# A nanobody against a nuclear transport factor 2 family protein

The starting nanobody sits sideways against its target, a gammaproteobacterial nuclear transport factor 2 family protein, using its framework and its CDR2 and CDR3 loops. All structures and binding effects here are computed, not measured.

Target: MNDSKKLEHFLHVQVEHWNKGDKEGFLGCYRDIAENGLDIEYVGYPKADPWVTLNAMWDQEREKIRIDILAAIVSGNEAACHHRNNRTTGEPATHTIELYKFENGHLSARYFIGR

Starting binder: QVQLVESGGGLVQAGGSLKVSCAASGRSISLYNLAWFRQAPGKEREFVSGITRSGITYYADSVKGRFTISRDNTKNTVSLQMDSLKPEDTAVYYCAAKDEDRSSGFWLIFIDYWGQGTQVTVSS

Numbering is sequential along each chain, not by antibody convention. The framework meets the target loop around Pro46, CDR2 lies on the helix carrying Asp59, and CDR3 spans that helix and target Tyr42. Below, mutated residues are always the binder's, and the partners they touch are the target's.

## CDR3 and the target's tyrosines

Problem: Characterise the effect of isoleucine, threonine and tyrosine in place of Tyr59, Gly105 and Phe106. The first two graze the target; Phe106 rests against Tyr42, Met57 and Glu61.

Solution: Predicted binding is greatly impaired. No reliable pose emerges, and no single mutation can be blamed.

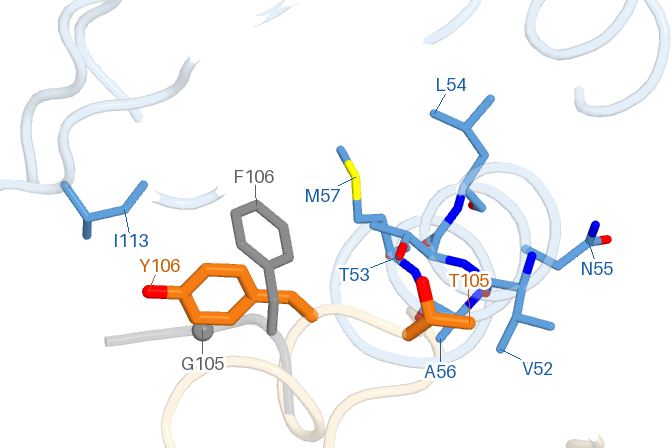
Tyr106 and Thr105 overlaid on the earlier pose near target Met57, with old side chains gray, new ones orange and target residues blue. In every panel, a dashed line is a polar contact in that particular model; the discussion ignores those that don't recur across predictions.

Problem: Do threonine, isoleucine and alanine in place of Ser28, Gly105 and Phe106 make a stronger partner? Only Phe106 has substantial contacts.

Solution: No, a weaker one is predicted, with uncertain placement. Losing the ring may contribute.

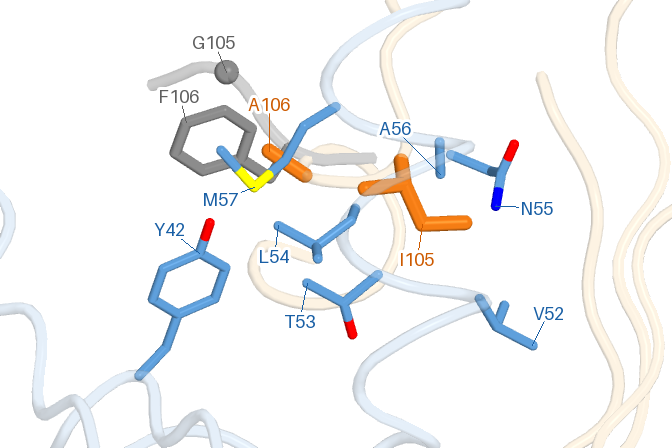
Ala106 and Ile105 overlaid near target Tyr42 and Met57.

Problem: Does binding tighten with serine and phenylalanine in place of Asn33 and Tyr59, and aspartates in place of Phe106 and Ile109? The latter pair both touch Tyr42.

Solution: No; modelled binding is far weaker, without a dependable pose. Burying two charges in a hydrophobic patch is probably costly.

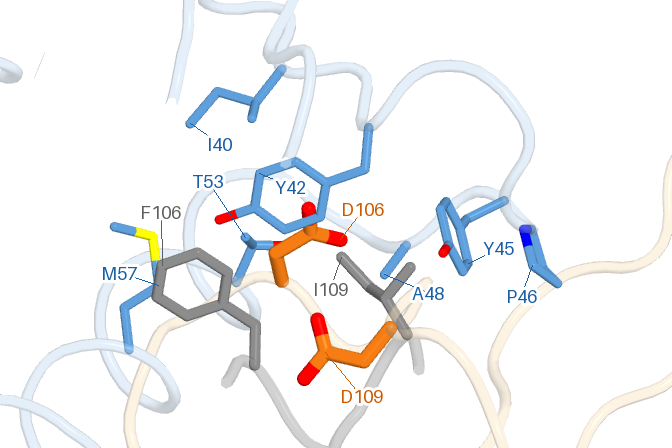
Asp106 and Asp109 overlaid near target Tyr42, Tyr45 and Met57.

Problem: Is valine in place of Ile109, which touches Tyr42 and Tyr45, a gain or a loss?

Solution: A predicted gain, making this the incumbent, the best design so far and the base for further mutations. Valine keeps both tyrosines, while binder Trp107 gains a backbone hydrogen bond to Gln60. The smaller side chain may let the loop settle better.

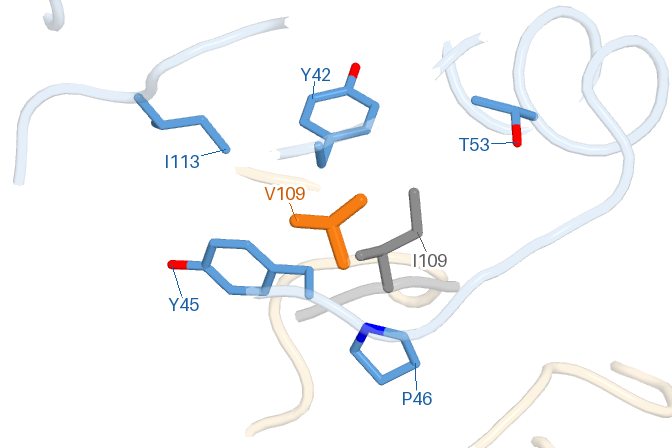
Valine in place of Ile109, beside target Tyr42 and Tyr45.

## The target helix and its surroundings

Problem: Characterise the effect of alanine, aspartate, lysine and arginine in place of Tyr58, Trp107, Val109 and Phe110. The first two hydrogen-bond to Asp59 and Gln60; the others cover the tyrosines and Ile113.

Solution: Computed binding is greatly impaired, and the pose is unresolved. Removing three rings while adding charges probably dismantles the packing.

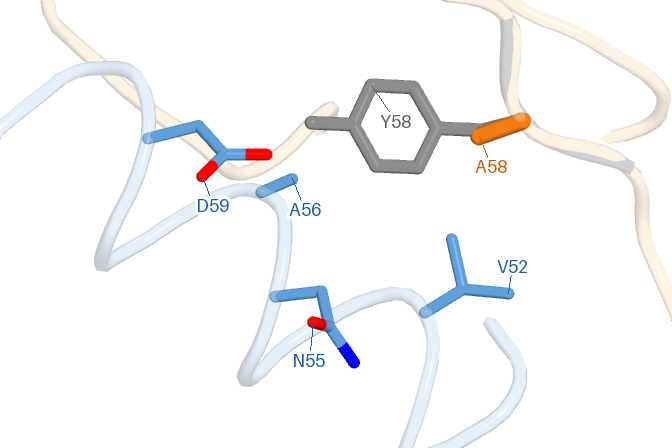
Ala58 overlaid near target Ala56 and Asp59.

Problem: Do lysine, serine and aspartate in place of Ile56, Asp101 and Gly105 make a stronger partner? Only Gly105 reaches the target, brushing Glu61 and Arg87.

Solution: Yes, a stronger one is predicted, and all three carry forward. Lys56 forms a salt bridge with Asp59, and Asp105 with Arg115; Ser101 makes no lasting contact. Charge pairing plausibly helps, though no mutation is isolated.

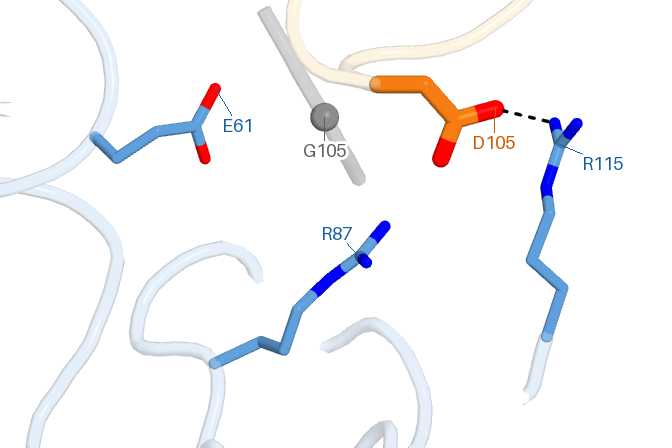
Aspartate in place of Gly105, with target Glu61, Arg87 and Arg115.

Problem: Does binding tighten with lysine, methionine, leucine and isoleucine in place of Tyr58, Ser103, Phe106 and Phe110? Ser103 grazes Arg115, while the rings cover the helix, both tyrosines and Ile113.

Solution: No; expected binding is far weaker, with no trustworthy pose. The replacements may fit these surfaces less well than flat rings.

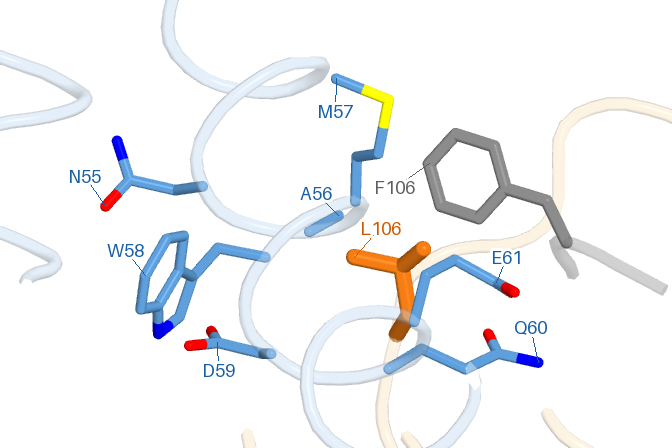
Leu106 overlaid near target Ala56, Met57 and Glu61.

Problem: Is alanine in place of Phe106 alone a gain or a loss? The ring touches Tyr42, Ala56, Met57 and Glu61.

Solution: A large predicted loss. Alanine merely brushes Glu61, and new polar contacts elsewhere apparently cannot repay the lost packing.

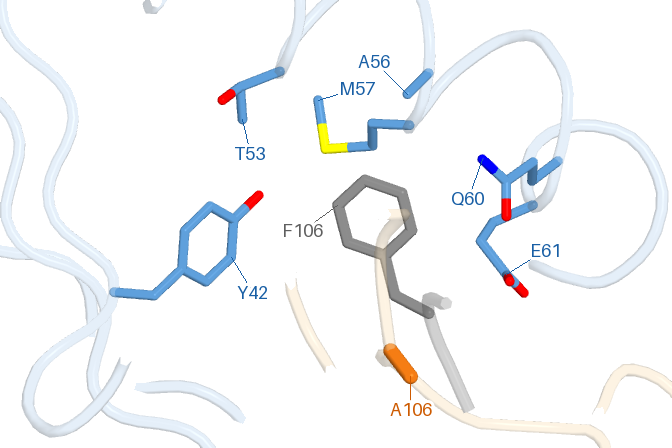
Alanine in place of Phe106, with target Tyr42, Met57 and Glu61.

Problem: Characterise the effect of methionine and arginine in place of Leu34 and Lys98, with alanines in place of Phe106 and Phe110. The first two lack steady contacts; Phe106 sits as before, and Phe110 touches Tyr45, Ile113 and Arg115.

Solution: Predicted binding improves, and this becomes the incumbent. The pose shifts: Ala106 meets Tyr42, Ala110 meets Tyr45, and binder Asp105 now lies against the target's strands. Arg98 grazes Glu61, while Met34 has no steady partner. Since Ala106 alone was harmful, its effect apparently depends on the accompanying mutations and new pose.

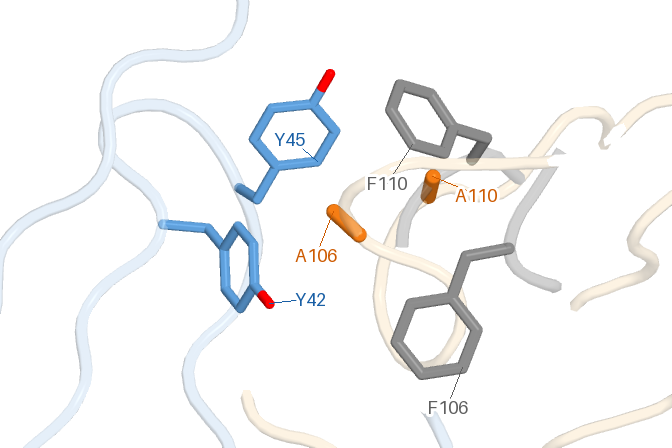
Ala106 and Ala110 beside target Tyr42 and Tyr45, with the old binder overlaid on the new pose.

Problem: Does threonine in place of Leu108, which lies against Val52, Thr53 and Ala56, make a stronger partner?

Solution: No, a much weaker one is predicted, without a settled pose. Shorter, polar threonine probably covers this largely nonpolar helix face poorly.

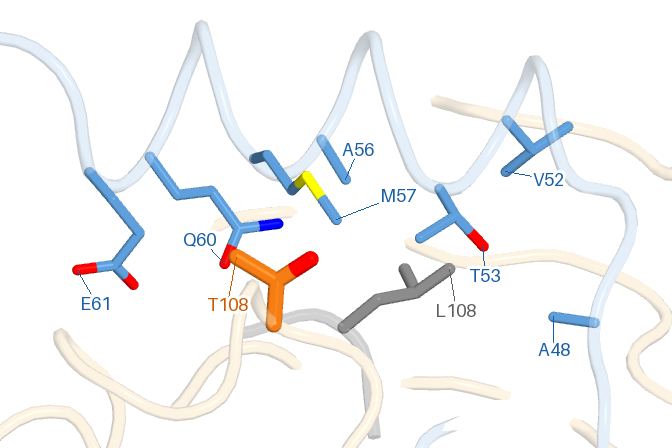
Threonine in place of Leu108, near target Val52, Thr53 and Ala56.

## The CDR3 tip and the target's strands

Problem: Does binding tighten with valine, isoleucine, leucine and asparagine in place of Arg102, Ser104, Asp105 and Trp107? Arg102 grazes Glu91, Ser104 bonds to Glu61, and Trp107 lies along the helix. Asp105 pairs with Arg87 and hydrogen-bonds to Tyr42, Asn85 and Thr94.

Solution: No; computed binding is far weaker and placement uncertain. Both the polar network and the helix packing probably suffer.

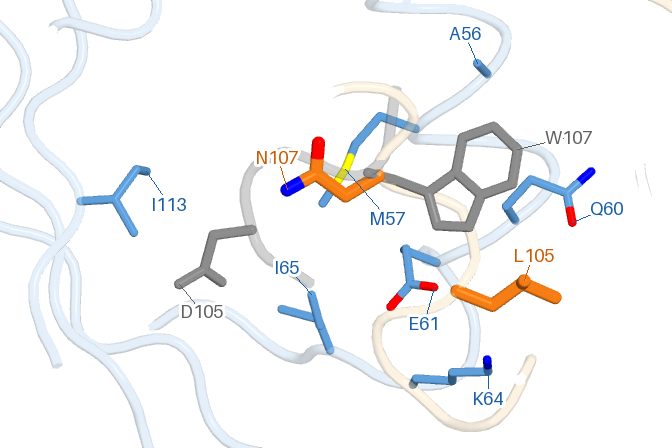
Leu105 and Asn107 overlaid near target Ala56, Gln60 and Glu61.

Problem: Are leucine, isoleucine and aspartate in place of Arg98, Ser103 and Ala110 a gain or a loss? Arg98 brushes Glu61, Ser103 hydrogen-bonds to Arg87 and Glu91, and Ala110 touches Tyr45.

Solution: A large modelled loss, with no reliable pose. Removing the hydroxyl or placing charge against Tyr45 could each contribute.

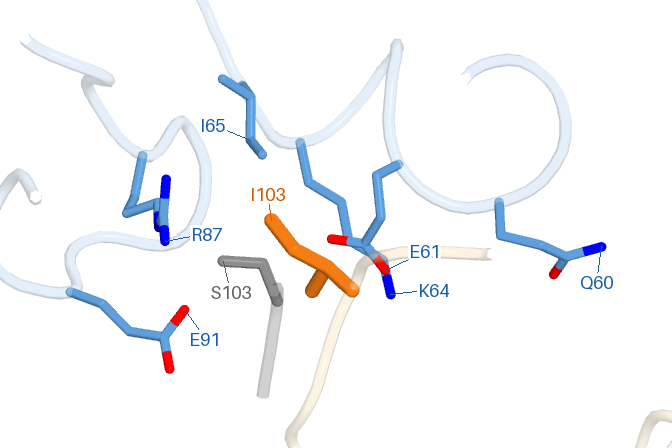
Ile103 overlaid near target Lys64, Arg87 and Glu91.

Problem: Characterise the effect of valines in place of Lys56 and Ala110, with isoleucine in place of Asp105. Lys56 and Asp105 form salt bridges, and Ala110 meets Tyr45.

Solution: Predicted binding is greatly impaired. Val110 keeps Tyr45, but Val56 loses Asp59 and Ile105 only skims its neighbours. The missing salt bridges are a likely cause.

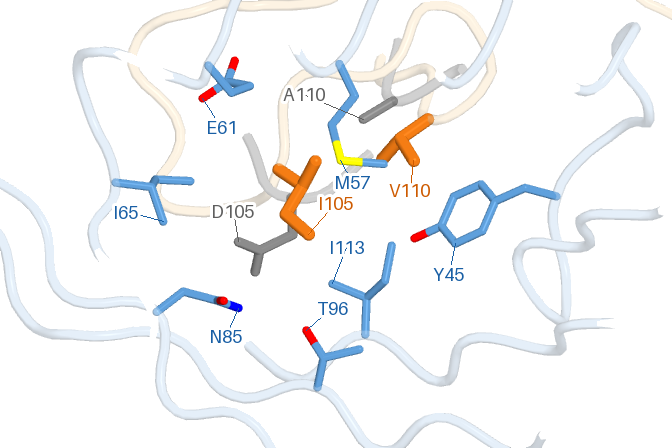
Ile105 and Val110, with target Tyr45, Asn85 and Thr96.

Problem: Does glycine in place of Ser103 make a stronger partner? Serine leans on Lys64 and bonds to Arg87 and Glu91.

Solution: No, a much weaker one is expected. Glycine scarcely reaches Arg87, and binder Ser104 loses its backbone bond to Glu61. Serine probably both anchors and steadies the loop.

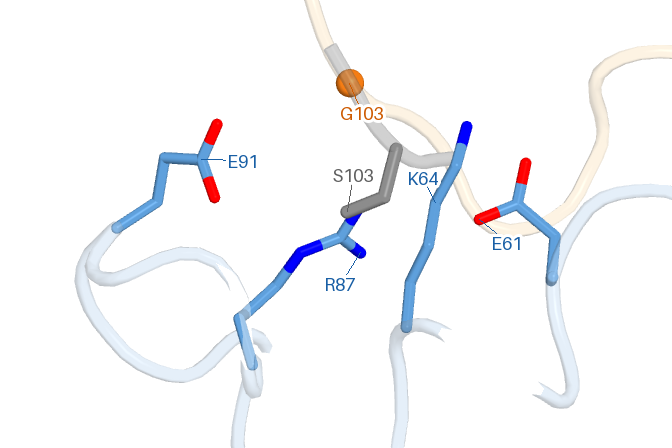
Glycine in place of Ser103, near target Lys64, Arg87 and Glu91.

Problem: Does binding tighten with proline in place of Ala106, which rests on Tyr42?

Solution: No; predicted binding is far weaker, with the pose unresolved. Proline restricts the backbone and lacks an amide hydrogen, which may distort the loop beside binder Asp105.

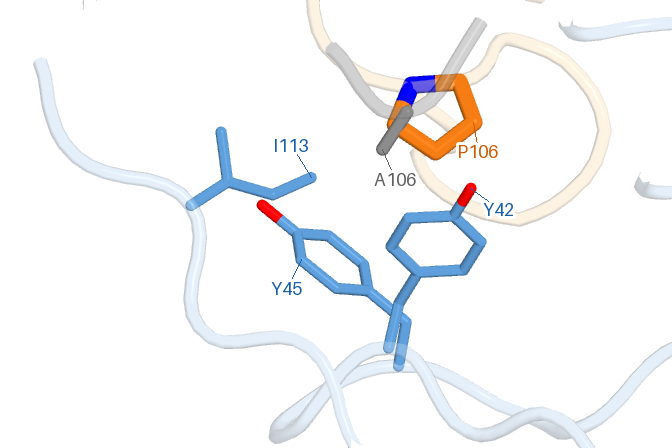
Pro106 overlaid near target Tyr42, Tyr45 and Ile113.

Problem: Is methionine in place of Ala110, which touches Tyr45, a gain or a loss?

Solution: A computed loss. Methionine keeps Tyr45 and reaches Ile113, but binder Asp105 loses its packing against Thr96 and Ile113. The added bulk may displace the loop tip.

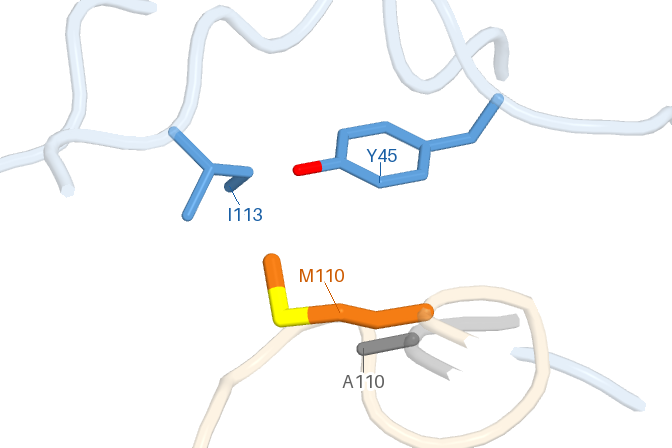
Methionine in place of Ala110, beside target Tyr45 and Ile113.

Problem: Characterise the effect of isoleucines in place of Lys56 and Val109, with glycine and phenylalanine in place of Asp105 and Ala110. The charged residues pair with Asp59 and Arg87; the others touch Tyr45.

Solution: Modelled binding is greatly impaired, with no dependable placement. All four restore starting residues, which probably sacrifices the salt bridges and crowds the shifted interface.

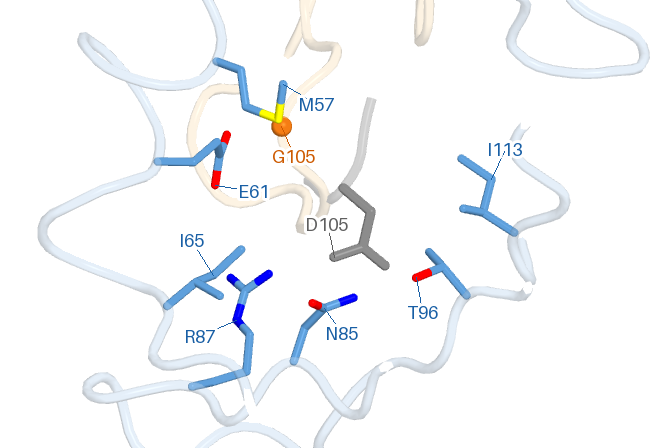
Gly105 overlaid near target Asn85, Arg87 and Thr96.

Problem: Does tyrosine in place of Asp105 make a stronger partner? Aspartate's polar partners include Asn85, Arg87 and Thr94.

Solution: No, a much weaker one is predicted. Tyrosine keeps the backbone bond to Tyr42, packs widely and hydrogen-bonds to Glu98, but loses the salt bridge and the bonds to Asn85 and Thr94. A compact negative charge seems to matter more than contact area.

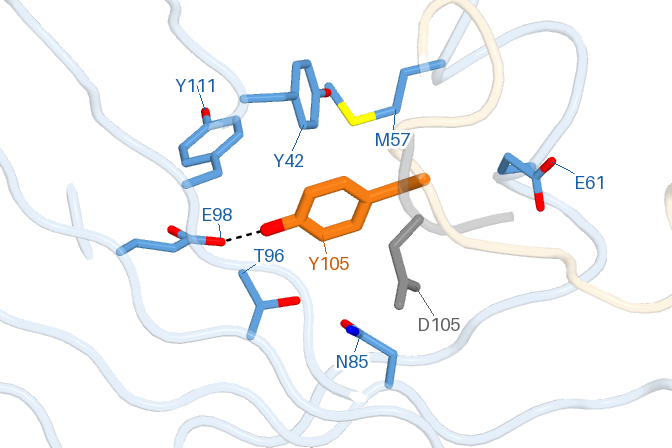
Tyrosine in place of Asp105, with target Tyr42, Asn85 and Glu98.

## Between helix and loop

Problem: Does binding tighten with asparagine, valine and isoleucine in place of Trp107, Leu108 and Val109? The first two line the helix; Val109 touches Tyr42, Tyr45 and Pro46.

Solution: No; expected binding is far weaker, without a credible pose. Reduced helix coverage is plausible, though the mutations cannot be separated.

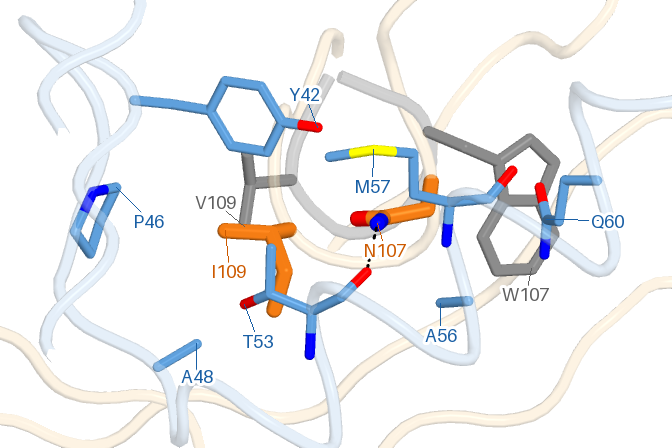
Asn107 and Ile109 overlaid near target Tyr42, Pro46 and Gln60.

## What this target wants

The best design, predicted to bind far better than the start, carries Met34, Lys56, Arg98, Ser101, Asp105, Ala106, Val109 and Ala110.

Final binder: QVQLVESGGGLVQAGGSLKVSCAASGRSISLYNMAWFRQAPGKEREFVSGITRSGKTYYADSVKGRFTISRDNTKNTVSLQMDSLKPEDTAVYYCAARDESRSSDAWLVAIDYWGQGTQVTVSS

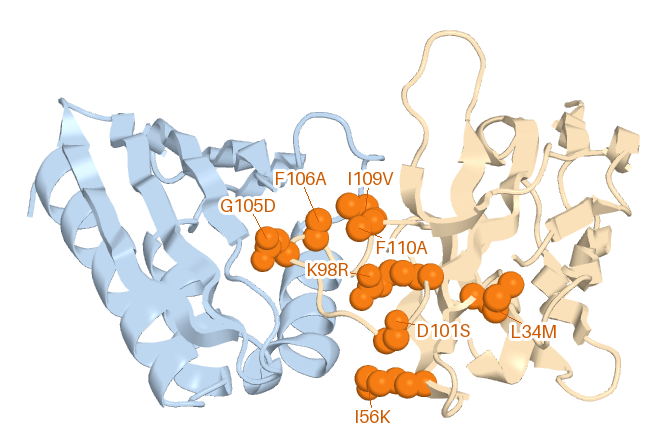
The final complex, target pale blue and binder pale orange, with mutated side chains as orange spheres.

The predictions favor a compact, polar CDR3 tip: binder Ser103 facing target Arg87 and Glu91, and binder Asp105 facing target Asn85, Arg87 and Thr94. Along the target helix, they favor hydrophobic Leu108 in the binder. Its Lys56, Tyr58 and Trp107 also appear suited to that helix, though they change only alongside other residues. The framework holds the target's Pro46 loop.

In the final pose, the predictions favor small nonpolar side chains at binder positions 106, 109 and 110, against the target's tyrosines, although the earlier pose needs more than alanine at 106. They disfavor glycine at 103, bulk at 105 or 110, proline at 106, a short polar residue at 108 and, less certainly, charges at 109 and 110.